Substitutions in an antibody Fv against a DUF1876 domain-containing protein

The target is a DUF1876 domain-containing protein from Catenulisporales, or possibly one domain of it: MDLNVKRWRANVFLFEEDGETAATAVLETGANTIHGVGSAKRNPADFDVEGIGDELAAGRALIALGRRLLGITEEDIAQVEGHPVHVSE

The starting Fv, numbered sequentially along each chain, is: VH: QVQLQQSGPRLVRPSQTLSLTCAISGDSNSLKYYAWSWIRQSPSRGLEWLGRTNVYGRPTNDYAVSVKSRITVNPDTSRNQFTLQLNSVTPEDTALYYCARTLSPSNLGSLAYWGQGTLVTVSS VL: QSALTQPASVSGSPGQSITISCTGTSSDIGGYDDVSWYQQHPDKAPKVLLYDVSKRPSGVSSRFSGSKSGNTASLTISGLQAEDQADYHCSSLDHRGKVVFGGGTKLTVL

This is the structural model for those sequences.
């Protein structure tokens, strides 16, 4: 029995300007390119904790990407089955 | 301050290709930081997003389903501009065409800077 | 076509508050917070008023506010002024990252 392996690539790009960290996650599936975006605003009361803005923005971008991917799945299944469906996380 | 200047023909015959150029100028006019869209507007359809090019990281393009088979958006980083090509036009493609830039690198849904608009008529 | 639904027109008197609705589906407004609002005066390009449902770019008056509930986003203009007379457009992103617009709303200031 052969194992069929596909590789998808996700890249997260981080941008920082004016006290805000923004992230864009890009998923390449071979057939599609799907984006998820997220951001994090630095709280003026925060101490300078390295990486918190990056982690939060990237985390939000990856979650947004996942939600879009599941939304695409719901849409594709609904077309095949002829009625709305929900795909749970 | 970013400015988008459009150019291209204002009259195109049916079955031909509509080609428009959007030139970018200003202090932060690098194509590779933002996503760049074409939008058109007509009385019957209102605002209609046509497509987007994004060149940060790997170049990616995304097109509206309604025009996907006929549209190409080409970035040109050496000239700091991007172009629209819409093939096989019909009178239904008559509209006011805009180019626009996204608000920020992470905001694909909000268009903060718009070109001046180009009214394109498709007629014999 | 899954365009967003806006009322064709609304009107109000100076000083009043008005609200413009924008209704989509779970595939766009209901599922994601990528809602934007644009103001367009005659013969001008649209100008962004709000992004991410309720955020204002620098230079946009606090008289403009936004919200959403379920599949419906709302733009509220308080303290209505003569210069607010314009067309207003909503937009969102769908599951595939495509931009969708509402049909537009003509605001008349009486």
């Amino acid at each position: 029995m052969d194992l069929n392996v596909k590789r998808w690539r996700a890249n997260v790009f981080l941008f920082e300007e004016d006290g805000e960290t923004a992230a864009t996650a890009v998923l390449e599936t071979g057939a599609n390119t799907i984006h998820g975006v997220g951001s994090a605003k630095r709280n003026p009361a925060d101490f300078d904790v390295e990486g918190i803005g990056d982690e939060l923005a990237a985390g939000r971008a990856l979650i947004a990407l996942g939600r879009r991917l599941l939304g695409i799945t719901e849409e594709d299944i609904a077309q095949v089955e002829g009625h709305p469906v929900h795909v749970s996380e | 301050q970013v400015q988008l200047q459009q150019s291209g023909p204002r009259l195109v015959r049916p079955s031909q290709t509509l080609s428009l150029t959007c030139a970018i100028s200003g202090d932060s006019n690098s194509l590779k930081y933002y996503a760049w869209s074409w939008i058109r507007q007509s009385p019957s359809r209102g605002l209609e997003w046509l497509g987007r090019t994004n060149v940060y990281g790997r170049p990616t393009n995304d097109y509206a389903v309604s025009v996907k088979s006929r549209i190409t958006v080409n970035p040109d980083t050496s000239r700091n501009q991007f172009t629209l090509q819409l093939n096989s036009v019909t009178p239904e493609d008559t509209a006011l065409y805009y180019c626009a830039r996204t608000l920020s690198p992470s905001n694909l849904g909000s268009l903060a800077y718009w070109g001046q608009g180009t009214l394109v008529t498709v007629s014999s | 076509q899954s365009a967003l639904t806006q009322p064709a027109s609304v009107s109000g008197s100076p000083g009043q508050s008005i609200t413009i609705s924008c209704t989509g589906t779970s595939s766009d407004i209901g599922g994601y917070d990528d809602v934007s609002w644009y103001q367009q005066h005659p013969d001008k390009a649209p100008k962004v008023l709000l992004y991410d449902v309720s955020k204002r770019p620098s230079g946009v008056s606090s008289r403009f506010s936004g919200s959403k509930s379920g599949n419906t986003a709302s733009l509220t203009i308080s303290g209505l002024q003569a210069e607010d007379q314009a067309d207003y457009h909503c937009s969102s992103l769908d599951h595939r990252g495509k931009v969708v617009f509402g049909g537009g709303t003509k605001l008349t200031v009486l």

All structures and binding outcomes here are computed predictions, not laboratory measurements.

Round 1 combines heavy-chain S106W with light-chain Y32R and L93Q, and if tested, this variant should fall behind the starting baseline. Originally, S106 in CDR-H3 rests against target A22, Y32 in CDR-L1 lies against target R67 and R68, and L93 in CDR-L3 only grazes R68. The variant cannot be placed reliably on the target. An arginine beside the target's arginines may be repelled, but the substitutions cannot be judged separately.

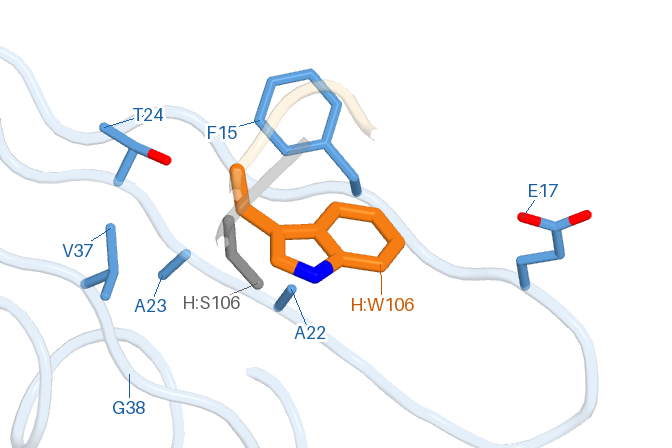
Heavy-chain S106W is shown with the old side chain gray, the new one orange, and target residues including F15, A22 and V37 blue. Here and below, any dashes link polar atoms that lie close in one sampled model; the text goes by what most predictions agree on, which may be fewer bonds.

Round 2 makes light-chain H95N, and the bottom line is improved predicted binding. The CDR-L3 histidine packs against G71 and I72 on the target helix. Asparagine stays against G71 and adds hydrogen bonds to its backbone and to target E75, suggesting that a compact polar group suits this surface. Elsewhere, heavy-chain Y33, N54 and P105 gain contacts with target F15, H35 and A22, respectively. H95N enters the baseline.

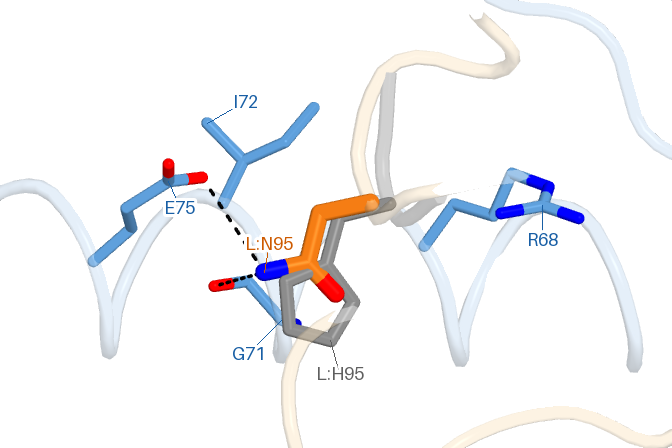
Light-chain H95N is shown with target G71, I72 and E75.

In round 3, light-chain N95Y is predicted to reduce affinity sharply. No dependable binding geometry emerges to replace the asparagine's hydrogen bonds with target G71 and E75. The ring may be too bulky to sit as close to the helix, and N95 is retained.

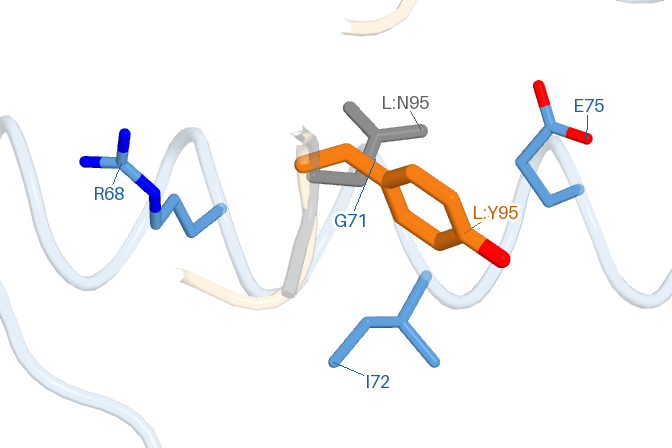
Light-chain N95Y is shown with target G71, I72 and E75.

In round 4, heavy-chain N54L and Y56V probably leave the Fv binding more tightly. In CDR-H2, leucine exchanges a hydrogen bond to target H35 for packing against it. Valine keeps the tyrosine's contact with target F13 but gives up F15 and T24. Aliphatic side chains may fit these strands better, although neither substitution is isolated. Both are carried forward.

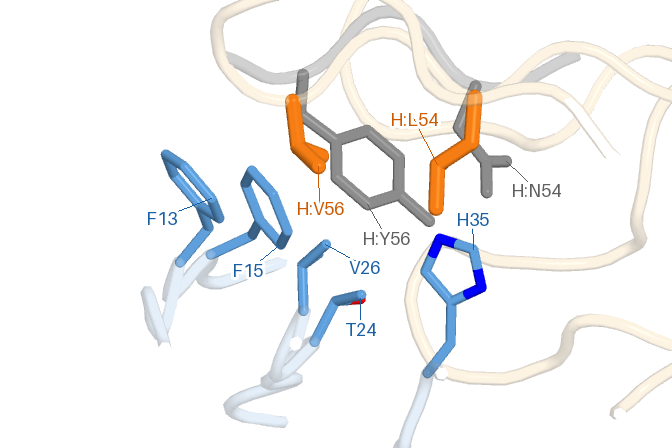
Heavy-chain N54L and Y56V are shown with target F13, F15, T24 and H35.

In round 5, predicted binding after light-chain Y32D is much weaker. The baseline tyrosine lies against target R68, whereas the variant yields no trustworthy complex. Aspartate complements arginine in charge, so the result suggests that this site needs packing surface more than a negative charge.

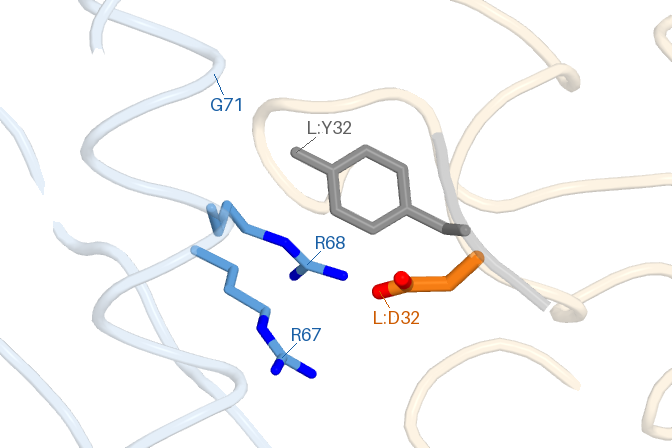
Light-chain Y32D is shown with target R67, R68 and G71.

Round 6 introduces light-chain N95S, which should come out level with the baseline if tested. Serine keeps the packing at target G71 and the hydrogen bond to E75, but loses the G71 backbone bond and the I72 contact. A new bond from light-chain S27 to target E75 may compensate. The baseline keeps asparagine.

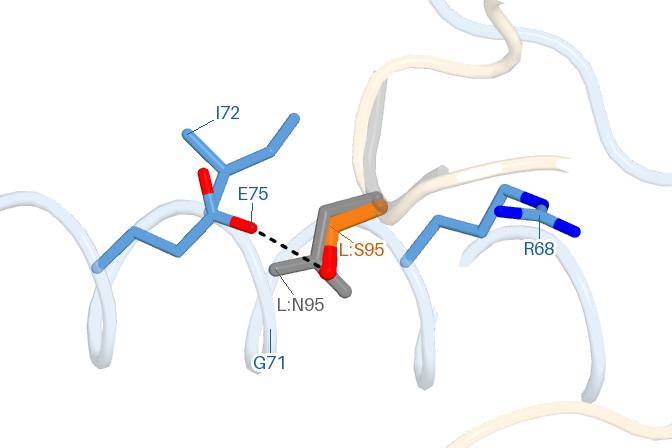
Light-chain N95S is shown with target G71, I72 and E75.

For heavy-chain G57E in round 7, the computed result is improved binding. The CDR-H2 glycine hardly reaches target F13, while glutamate forms a salt bridge with target R9, a plausible source of the gain. Heavy-chain S106 also settles against target V37. G57E joins the baseline.

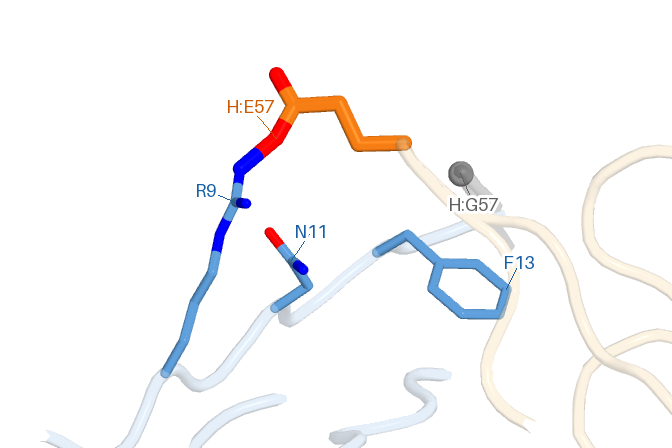
Heavy-chain G57E is shown with target R9, N11 and F13.

Round 8 combines heavy-chain L108N with light-chain N95L and G97Q, a set modelled as affinity-neutral. N108 in CDR-H3 preserves packing against target H35 and adds a hydrogen bond to it. L95 still lies along the helix but loses the side-chain bonds to target G71 and E75. Where glycine made little contact, Q97 in CDR-L3 packs against target I34, H35 and R68 and bonds to H35. Gains and losses may cancel, and the set is not adopted.

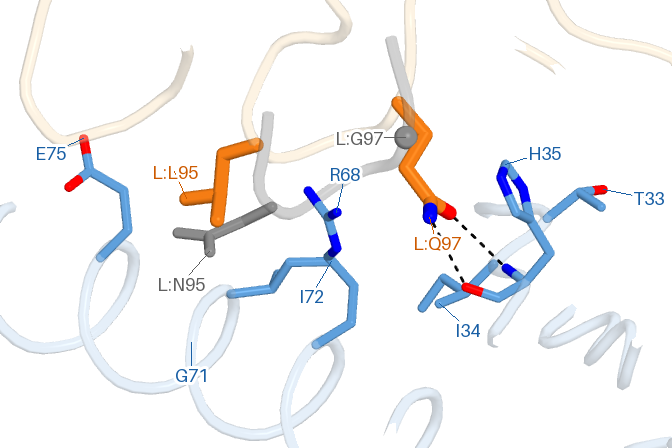
Light-chain N95L and G97Q are shown with target H35, R68, G71 and E75.

In round 9, light-chain N95D and R96S are expected to leave the Fv binding far less tightly. In the baseline, N95 hydrogen-bonds to target E75, while R96 lies against target I72 and forms a salt bridge with D76. The variant has no reliable placement. Adding an acid and removing a base beside this acidic stretch of helix is likely to be electrostatically unfavorable.

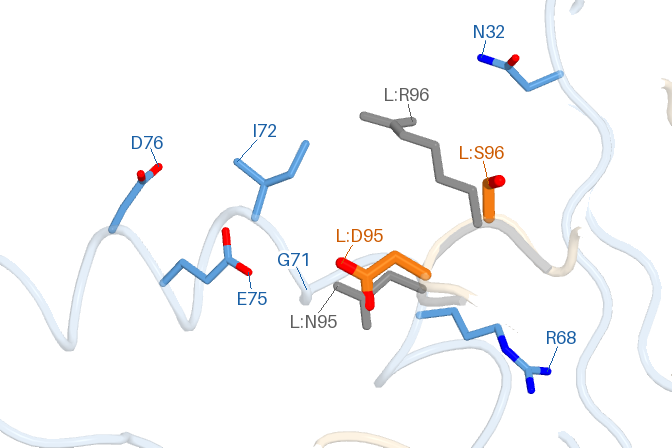
Light-chain N95D and R96S are shown with target I72, E75 and D76.

In round 10, modelled binding after heavy-chain S104D and L108Q with light-chain Y32H is much weaker. S104 in CDR-H3 brushes target F15 and E17, and aspartate makes no lasting contact. Q108 keeps target H35 and adds V37, which heavy-chain S106 loses, while H32 still meets target R68. These modest shifts do not explain so large a drop, although repulsion between D104 and target E17 is possible.

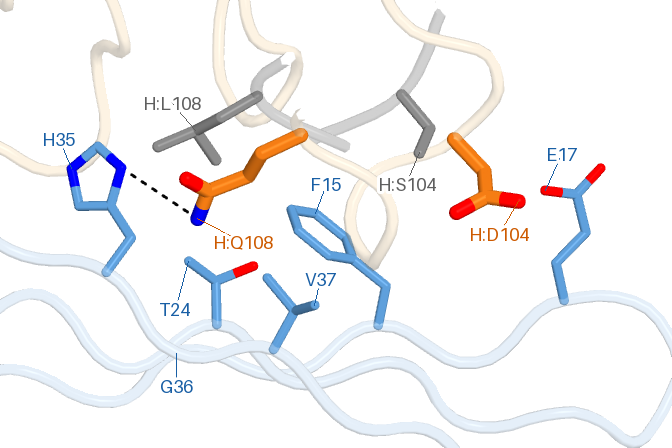
Heavy-chain S104D and L108Q are shown with target F15, E17, H35 and V37.

Round 11 pairs heavy-chain E57M with light-chain N95Y, and a test should place the variant behind the baseline. Methionine loses the salt bridge to target R9 and only skims N11. Tyrosine packs against target I72 and E75 and bonds to D76, but forfeits the hydrogen bonds to R68, G71 and E75. Either substitution could contribute, and round 3 already counts against the tyrosine.

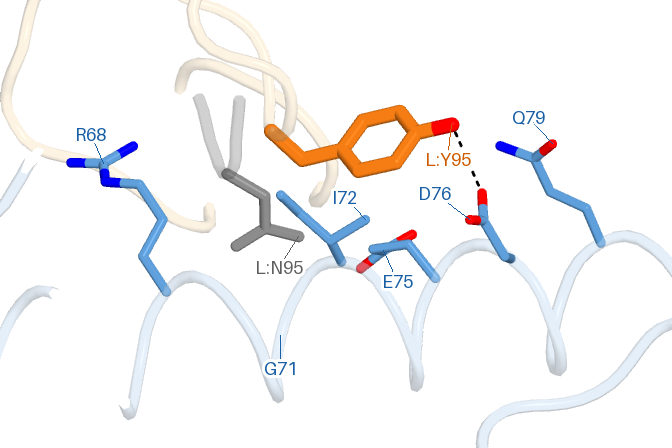
Light-chain N95Y is shown with target G71, I72, E75 and D76.

For light-chain G97T in round 12, the net prediction is essentially unaffected binding. Threonine turns glycine's glancing contacts with target H35 and R68 into packing and hydrogen-bonds to the backbone of target T33 and H35. Light-chain R96 gains a salt bridge with target E75, while heavy-chain S106 loses target V37. The added contacts bring no clear benefit, and glycine stays.

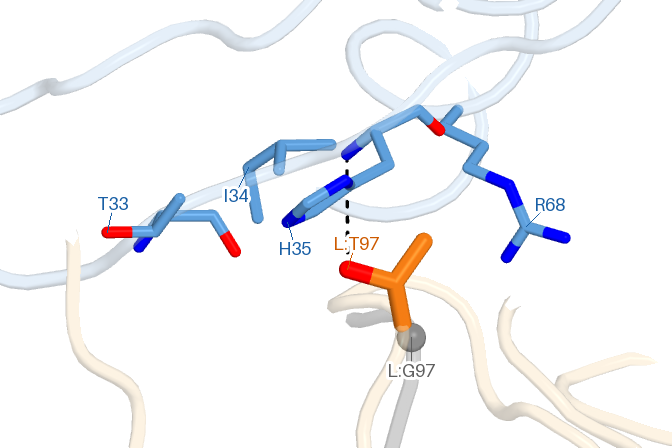
Light-chain G97T is shown with target T33, H35 and R68.

In round 13, heavy-chain S106R is computed to be an affinity-neutral change. Arginine retains serine's packing against target F15 and V37 and adds salt bridges to E17 and E20. The cost of desolvating and ordering a long charged side chain may offset that attraction. The baseline is unchanged.

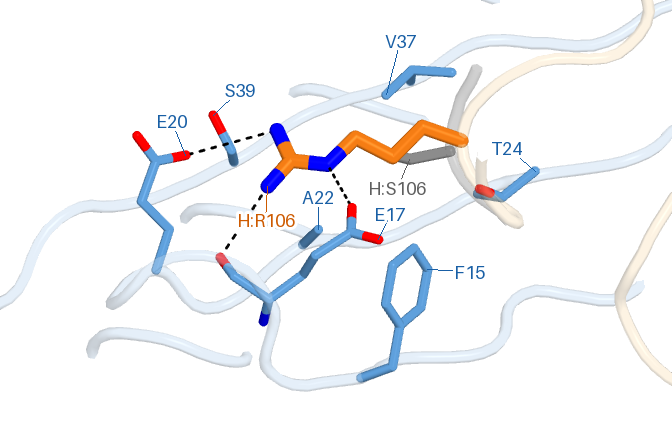
Heavy-chain S106R is shown with target F15, E17, E20 and V37.

In round 14, heavy-chain R58D and P105I probably loosen binding. Aspartate in CDR-H2 removes a positive charge near target R9 but sacrifices the salt bridge with target E28. Isoleucine in CDR-H3 still covers target F13 and F15, but the backbone hydrogen bond to T24 gives way to packing, and neighboring heavy-chain S106 loses its packing contacts. Proline may hold this loop in shape, though the lost salt bridge could matter as much.

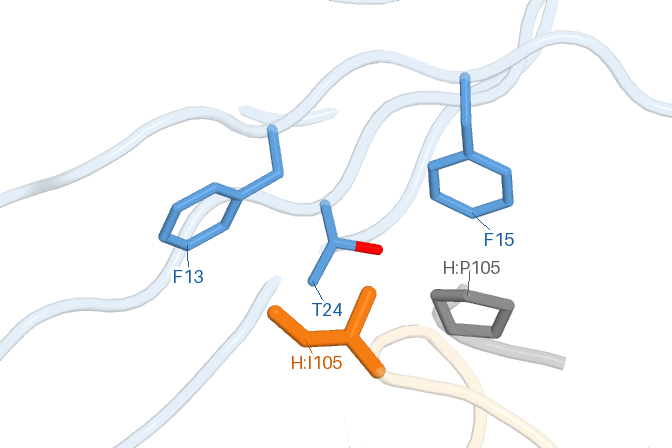
Heavy-chain P105I is shown with target F13, F15 and T24.

In round 15, predicted binding after heavy-chain T60Y and T102D with light-chain G97T is stronger. T60 in CDR-H2 touches target E28 and T33, whereas tyrosine spans target F13, V26 and E28 and hydrogen-bonds to N11. Position 102 in CDR-H3 has no persistent target contact before or after. T97 again engages target H35 and R68, and heavy-chain K68 gains a bond to the target A31 backbone. Since G97T alone is neutral, the tyrosine is a plausible contributor, but an indirect effect of D102 cannot be excluded. All three enter the baseline.

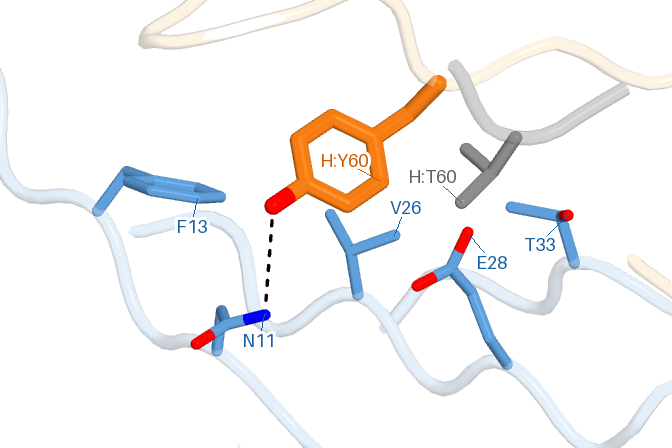
Heavy-chain T60Y is shown with target N11, F13, V26 and E28.

Round 16 combines heavy-chain S106R with light-chain Y32Q, which together should test about level with the baseline. Arginine replaces serine's marginal contacts with salt bridges to target E17 and E20 and nearby packing. Glutamine stays against target R68 and moves its hydrogen bond from the R67 backbone to that of A64. Light-chain G31 and D94 lose their backbone bonds to the helix, perhaps offsetting the gains. Neither substitution is kept.

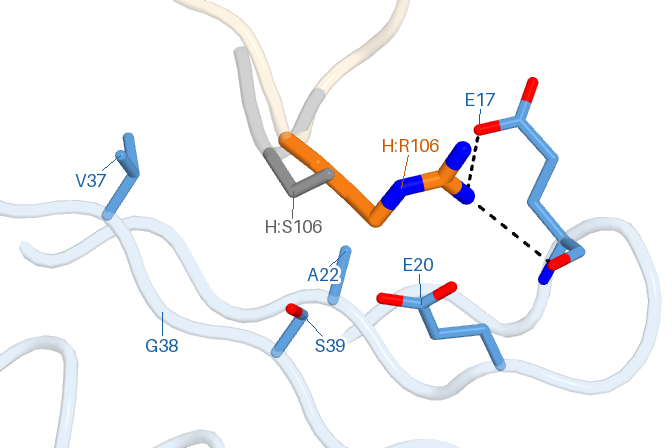
Heavy-chain S106R is shown with target E17, E20, A22 and S39.

For light-chain S27N and R96T in round 17, the computed verdict is little change in binding. N27 in CDR-L1 packs against target E75, which serine scarcely reaches. T96 keeps target I72 and adds N32, but loses the salt bridges to E75 and D76. Those bridges appear dispensable in this combination, and the baseline stands.

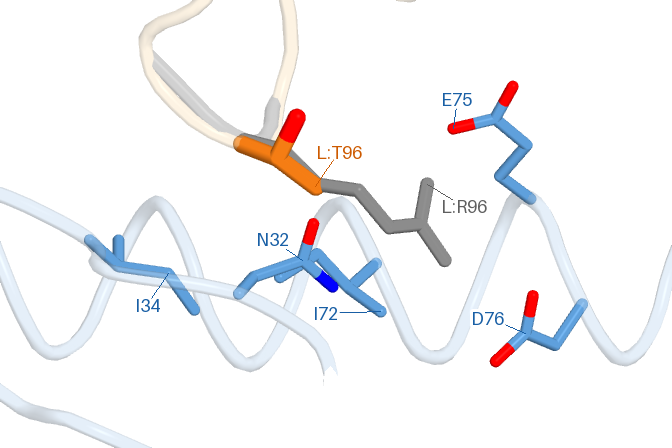
Light-chain R96T is shown with target N32, I72, E75 and D76.

In round 18, predicted binding after light-chain N95Q is weaker. Glutamine lies against target G71, I72 and E75 but lacks asparagine's hydrogen bonds. Its extra methylene probably carries the amide out of position, and a new bond from light-chain S27 to target E75 does not make up the difference.

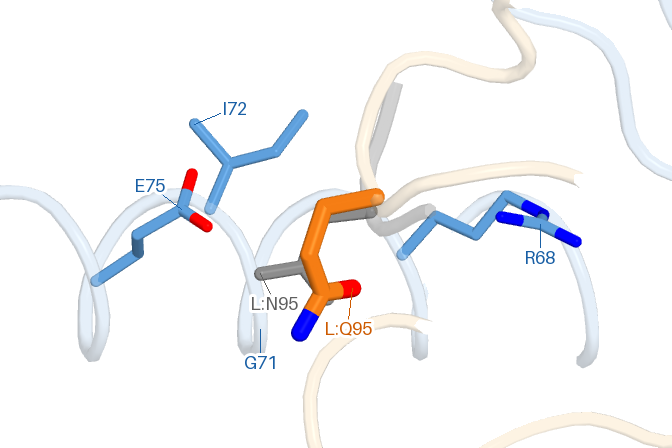
Light-chain N95Q is shown with target G71, I72 and E75.

The best design is that of round 15, carrying heavy-chain N54L, Y56V, G57E, T60Y and T102D with light-chain H95N and G97T. It is predicted to bind far better than the start, with moderate confidence in the modelled interface. Its sequence is: VH: QVQLQQSGPRLVRPSQTLSLTCAISGDSNSLKYYAWSWIRQSPSRGLEWLGRTLVVERPYNDYAVSVKSRITVNPDTSRNQFTLQLNSVTPEDTALYYCARDLSPSNLGSLAYWGQGTLVTVSS VL: QSALTQPASVSGSPGQSITISCTGTSSDIGGYDDVSWYQQHPDKAPKVLLYDVSKRPSGVSSRFSGSKSGNTASLTISGLQAEDQADYHCSSLDNRTKVVFGGGTKLTVL

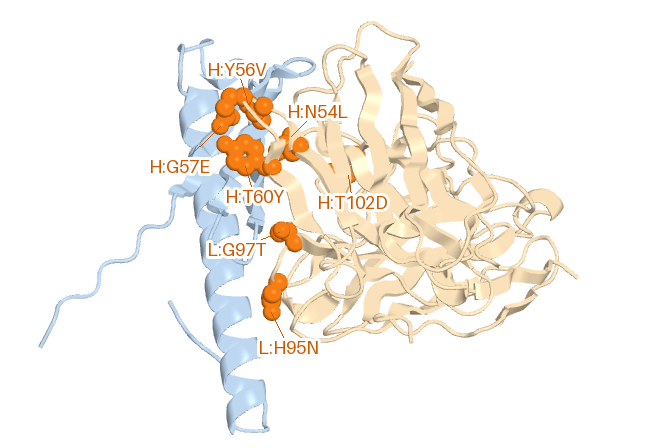
The final complex is shown with the target pale blue, the binder pale orange, and side chains that differ from the start as orange spheres.

On the target strands, the predictions favor nonpolar and aromatic heavy-chain residues: L54 and L108 against target H35, V56 and Y60 against target F13, and Y33 and P105 against target F15. Heavy-chain R58 supplies a positive partner for target E28. Most of these preferences rest on contacts or combined substitutions. Glutamate at heavy-chain 57 is favored on its own, although its salt bridge to target R9 is not among the final contacts.

Along the target helix, the predictions favor a small, neutral hydrogen-bonding residue at light-chain 95, asparagine or serine, facing target G71 and E75. Target R68 is met by packing from light-chain Y32 and T97 and a salt bridge from light-chain D34. The predictions argue against tyrosine or glutamine at light-chain 95, aspartate at light-chain 32, light-chain N95D with R96S, and heavy-chain R58D with P105I, as well as the combinations of rounds 1 and 10. Extra salt bridges from heavy-chain 106 bring no predicted gain, so added contacts alone are not a reason to keep a substitution.